Side-chain swaps in a nanobody against a Caulobacter RelE/ParE toxin

The site on this toxin asked a binder to cover exposed greasy side chains and bare stretches of backbone while also satisfying the charges scattered among them. The target was a type II toxin-antitoxin system RelE/ParE family toxin from Caulobacter, possibly a single domain of it, and the binder was a nanobody. All structures and binding outcomes here were predicted by computer, and none was measured.

Target sequence: MPPAAVAPQARRELLAASTWISGDSPRAALRLMETFLAAADALGRNPHLGQEQPDIVRPPYRLLRLRGFPYVLAYDPSRNPPVIARVLHGARDLAEALKSL

Starting nanobody: QVQLQESGGGLVQPGGSLRLSCAASGSTVSINSVGWYRQAPGKQREPVAISYLGGDTSYAEPVKGRFTISRDNAQNKVYLQMNSLKPEDTAVYYCWLDPRNSFYASWGQGTQVTVSS

Numbering runs sequentially along each chain, not by an antibody scheme. At the start, the binder's CDR2 lay against the target's helical face around W20, D24 and R31. CDR1 met the target loop from G68 to P70, and CDR3 reached across the strands bearing L63, R65, V72 and H89. Each mutant was made from the best design so far, the incumbent, and compared with it.

The first mutant was R100→S in CDR3, where the arginine only grazed target R65. Predicted binding was stronger, and this became the incumbent. The serine was just as peripheral, but removing a positive charge near R65 may have eased repulsion. Elsewhere, binder N32 gained hydrogen bonds to the target backbone at G68 and F69, and binder F103 reached target L64. Binder S33 lost its bond to G68, and binder A105 its packing on target A91.

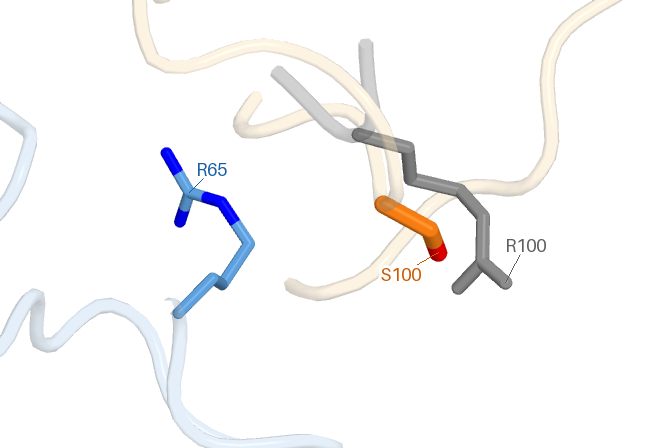
R100→S beside target R65, with the old side chain in gray, the new one in orange and target residues in blue. The close-ups each come from a single predicted structure, whose polar contacts are dashed; the text goes by what most predictions agree on, which may be fewer bonds.

A105→S changed a CDR3 alanine that brushed target G90. The swap was expected to help and was carried forward. The new serine hydrogen-bonded to the backbone of G90, so a hydroxyl added at little cost in size had probably turned a passive neighbor into a useful one.

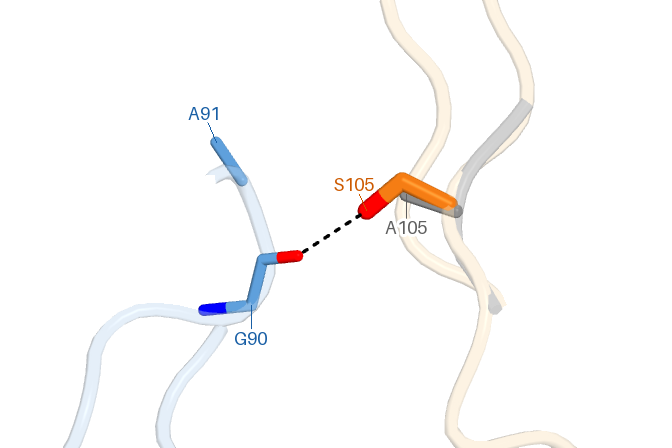
A105→S with target G90 and A91.

In CDR3, Y104 hydrogen-bonded to target D55 and packed against I56. With Y104→G, predicted binding was weaker, and the incumbent stayed. Glycine made no lasting contact with the target. Having no side chain, it may also have left the loop too flexible.

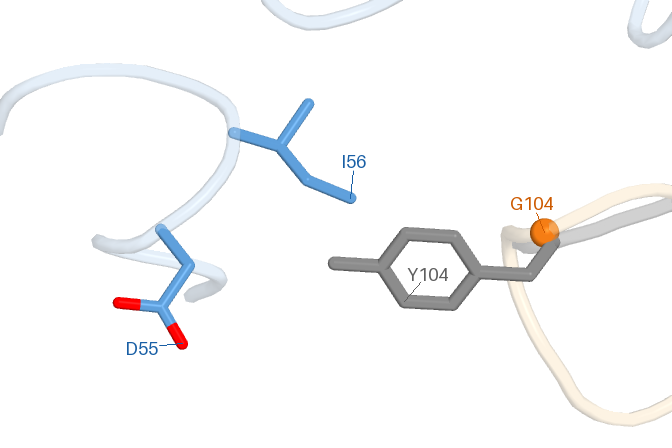
Y104→G with target D55 and I56.

Y52→K replaced a CDR2 ring that rested on target I21, F69 and P70. This was expected to hurt badly and was dropped. The mutant could not be placed on the target with confidence, so its contacts were unknown. A flexible, charged lysine was presumably a poor substitute for a flat ring on such a nonpolar patch.

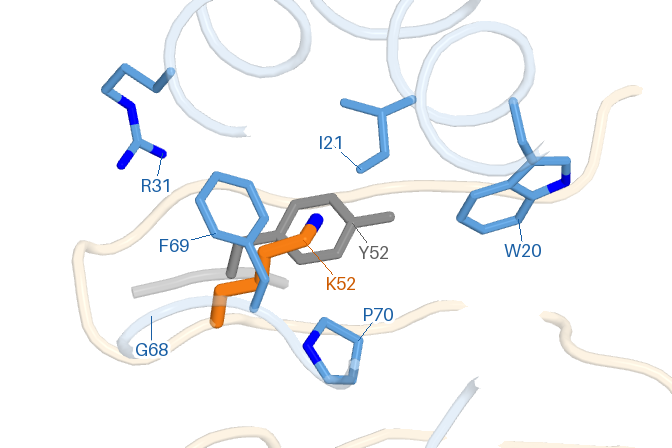
Y52→K among target W20, I21, R31, G68, F69 and P70.

Further along CDR2, T57 made only glancing contact with target D24. T57→R left predicted binding about the same, and threonine was retained. The arginine also just skimmed D24 and formed no salt bridge, suggesting that a nearby opposite charge offers little unless the side chain is aimed at it.

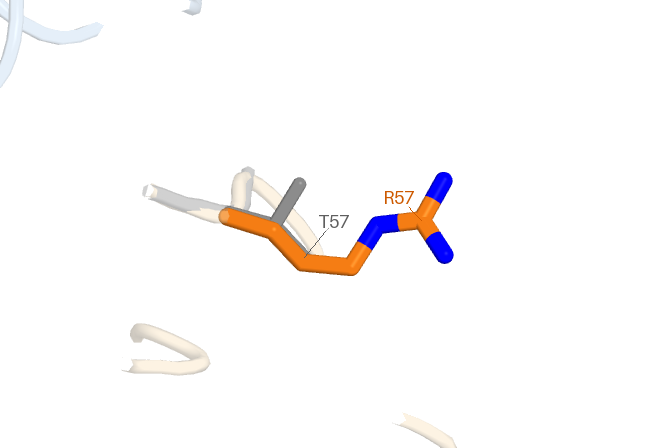
T57→R, with no target residue near enough to be drawn.

F103→N altered a CDR3 phenylalanine nestled among target Q51, Q53, L63, R65 and V72. Predicted binding was much weaker, and the swap was discarded. Asparagine kept the packing on L63 and made a hydrogen bond from its backbone to R65, while binder Y37 gained one to target H89. The small polar amide apparently could not fill the space left by the ring.

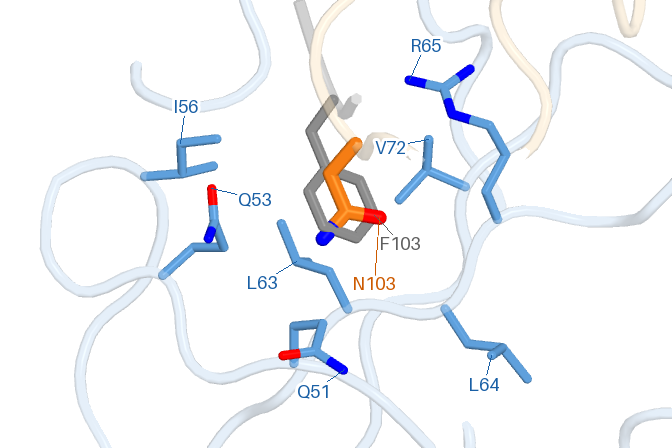
F103→N among target Q51, Q53, I56, L63, L64, R65 and V72.

N32 in CDR1 lay against target G68 and hydrogen-bonded to the backbone of G68 and F69. N32→P was expected to hurt severely, so the incumbent stood. Proline had no stable contact with the target, although binder Y37 again bonded to target H89. Proline also restricts the backbone and removes its amide hydrogen, so this mutant alone could not separate lost contacts from a strained loop.

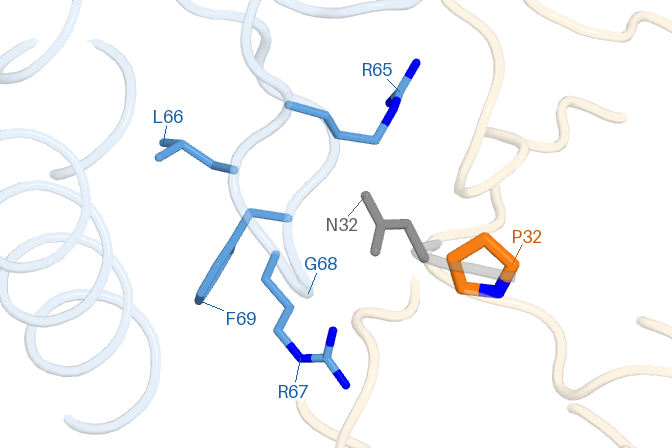
N32→P beside the target segment from R65 to F69.

D98→T exchanged a CDR3 aspartate that formed a salt bridge with target R65 and packed on P70. Predicted binding fell sharply, and aspartate was kept. Threonine hardly reached P70, and the salt bridge was gone. So were the hydrogen bonds from the binder's P99 backbone to R65 and from binder K64 to the backbone of target G23. The charge pair had likely helped hold CDR3 in place.

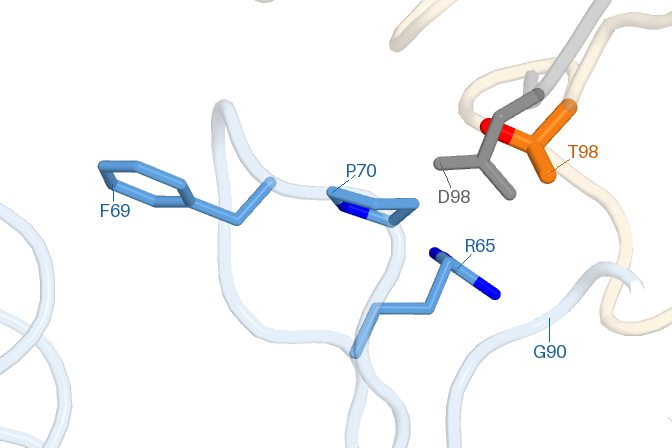
D98→T with target R65, F69, P70 and G90.

Binder L53, in CDR2, packed on target G68 and hydrogen-bonded through its backbone to target R31. L53→G gave weaker predicted binding and was not adopted. Glycine traded those contacts for a backbone-to-backbone hydrogen bond with G68, which seemingly did not make up for the missing nonpolar side chain.

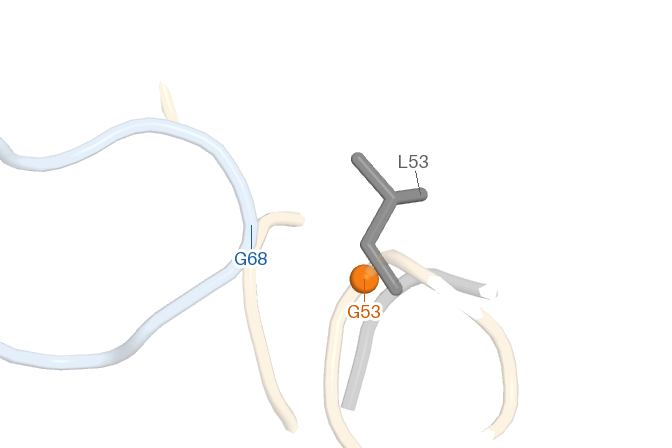
Binder L53→G beside target G68.

At the base of CDR3, W96 spanned target P70, H89 and A91. The mutant W96→S had far weaker predicted binding and was set aside. Serine held no steady contact with the target, and binder N32 lost its hold on target G68 and F69. Binder S33 picked up target F69, and binder Y37 packed on and bonded to target H89. These shifts suggested an interface rearranging around a gap it could not fill.

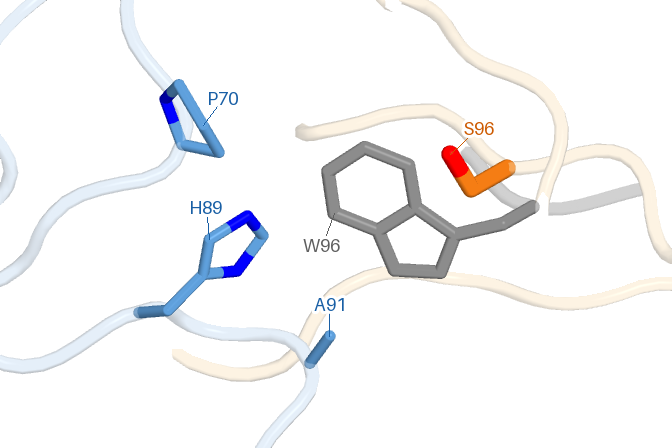
W96→S with target P70, H89 and A91.

S33→M changed a CDR1 serine that sat against target P70. The swap was expected to hurt greatly and was not kept. No reliable placement of the binder emerged, leaving no new contacts to inspect. One plausible reading was that methionine was too large for the space beside the target loop.

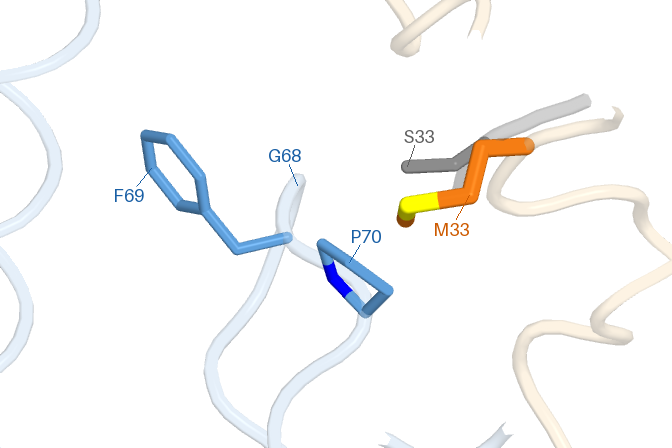
S33→M with target G68, F69 and P70.

N32→S returned to the asparagine that packed on target G68 and bonded to the backbone of G68 and F69. Predicted binding was stronger, and this mutant became the incumbent. Serine itself made no persistent target contact. Binder Y52 gained a hydrogen bond to target W20 while leaving F69, binder W96 added packing on target G90, and the binder's P99 backbone lost its bond to target R65. The contacts did not clearly explain the gain, though a smaller residue may have let its neighbors settle. Since serine and proline both gave up the asparagine's bonds, proline's penalty more likely came from its effect on the backbone.

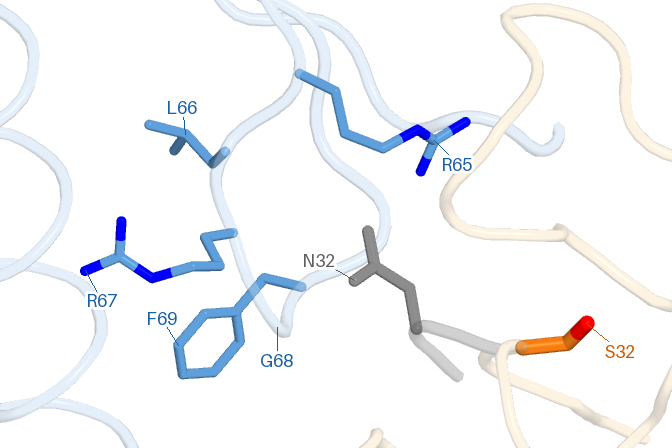
N32→S beside the target segment from R65 to F69.

In the new incumbent, binder L53 still packed on target G68. The swap L53→Q was expected to hurt, and leucine stayed. Glutamine also packed on G68, and the binder's P99 backbone regained its bond to target R65. However, binder W96 lost target G90 and binder F103 lost target L64. Together with the glycine result, this hinted that leucine's nonpolar bulk helped seat the binder in a way that merely touching G68 did not.

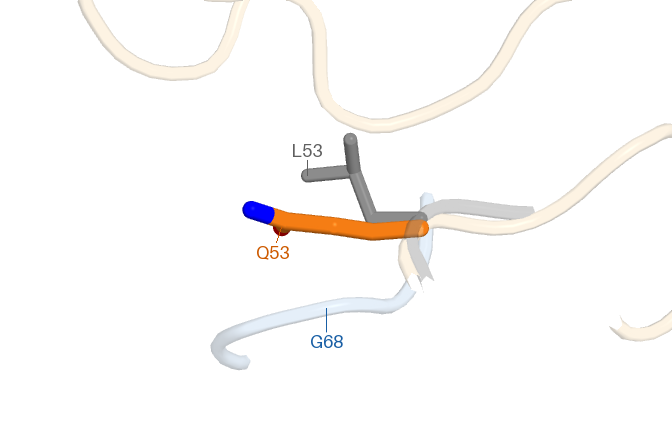
Binder L53→Q beside target G68.

W96→H put a different aromatic ring where tryptophan now covered target P70, H89, G90 and A91. Predicted binding was much weaker, and the incumbent held. Histidine kept only A91, while binder I50 gained packing on target W20. With serine also disfavored, the position seemed to need the breadth and nonpolar surface of the indole.

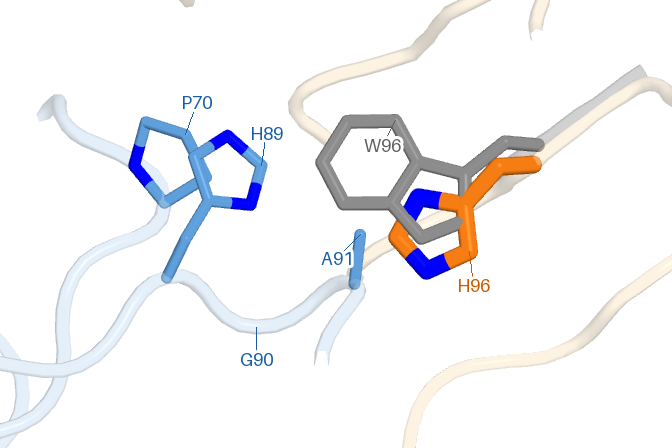
W96→H with target P70, H89, G90 and A91.

Y104 at this stage packed on target I56, without its earlier bond to D55. Y104→R made no appreciable difference to predicted binding and was not carried forward. Arginine touched D55 and I56 only lightly. Because glycine had been disfavored here, having a side chain to steady the loop may have mattered more than tyrosine's particular contacts.

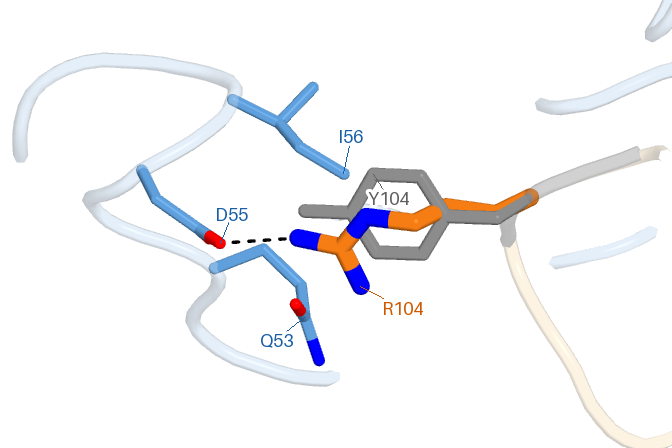
Y104→R with target Q53, D55 and I56.

S58→T added a methyl group to a CDR2 serine that leaned on target W20. Predicted binding was essentially unchanged, so serine remained. Threonine hydrogen-bonded to W20 and packed on W20, I21 and D24. The extra contacts brought no evident benefit, a reminder that touching more of the target need not improve a design.

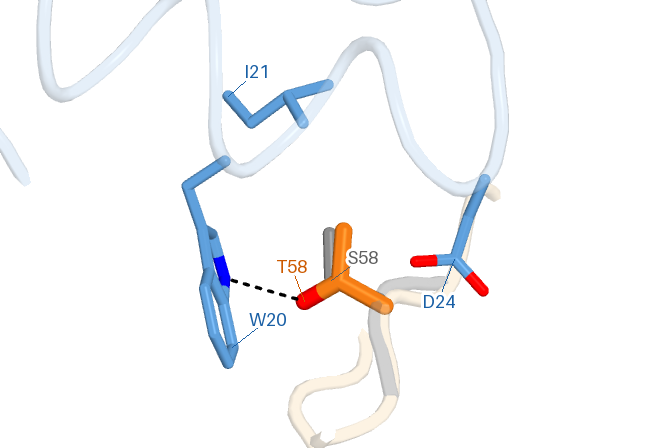
S58→T with target W20, I21 and D24.

F103→V revisited the ring now enclosed by target Q51, Q53, L63, L64, R65 and V72. It was expected to hurt heavily and was rejected. Valine reached only Q51 and L63. Binder Y104 gained a hydrogen bond to target Q53, and binder Y52 lost its bond to target W20. As nonpolar valine and polar asparagine both fared poorly, this pocket probably needed the ring's size and reach as well as its hydrophobicity.

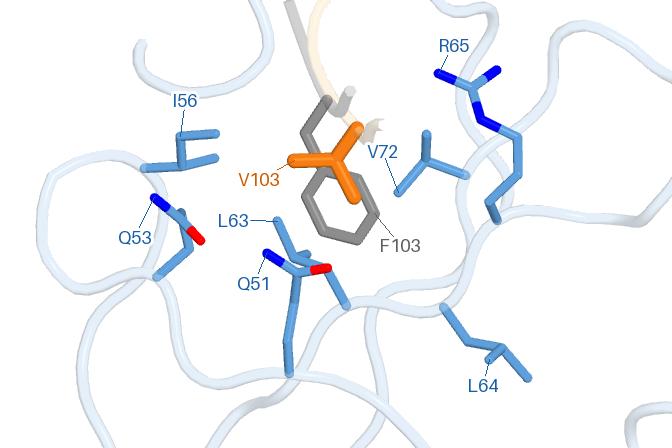
F103→V among target Q51, Q53, I56, L63, L64, R65 and V72.

The best design overall carried N32→S/R100→S/A105→S. Its predicted binding was far stronger than that of the starting nanobody, and its interface was modelled with confidence.

Final nanobody: QVQLQESGGGLVQPGGSLRLSCAASGSTVSISSVGWYRQAPGKQREPVAISYLGGDTSYAEPVKGRFTISRDNAQNKVYLQMNSLKPEDTAVYYCWLDPSNSFYSSWGQGTQVTVSS

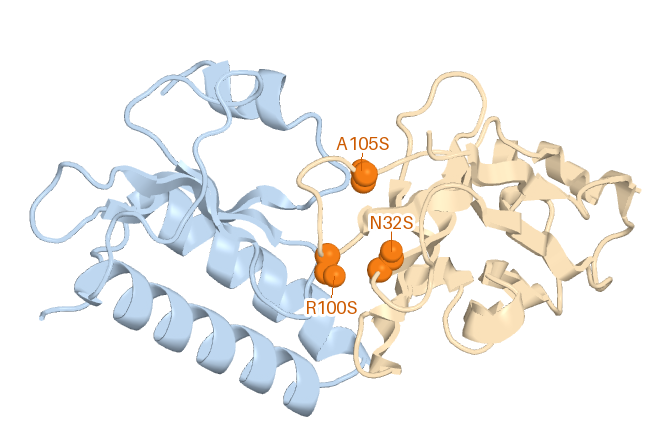
The whole final complex, with the target in pale blue, the binder in pale orange and the side chains that differ from the start as orange spheres.

The predictions favored a binder anchored by large aromatic side chains: Y52 on target I21 and P70, W96 across target P70 and H89 to A91, and F103 in the pocket around target L63, R65 and V72. They also favored the negative charge of binder D98 against target R65 and a nonpolar leucine at binder position 53 over target G68. Binder D56 and K64 formed salt bridges with target R31 and D24 in the final model, but were never varied.

Around those anchors, the predictions favored small polar side chains at binder positions 32, 33, 100 and 105, with the hydroxyl at 105 bonding to the backbone of target G90. Binder positions 57 and 58 tolerated the swaps tried, and 104 accepted tyrosine or arginine. The changes predicted to be worth avoiding were shrinking or charging the aromatic anchors, removing the aspartate at 98, proline at 32, bulk at 33, glycine at 53 or 104, and glutamine at 53.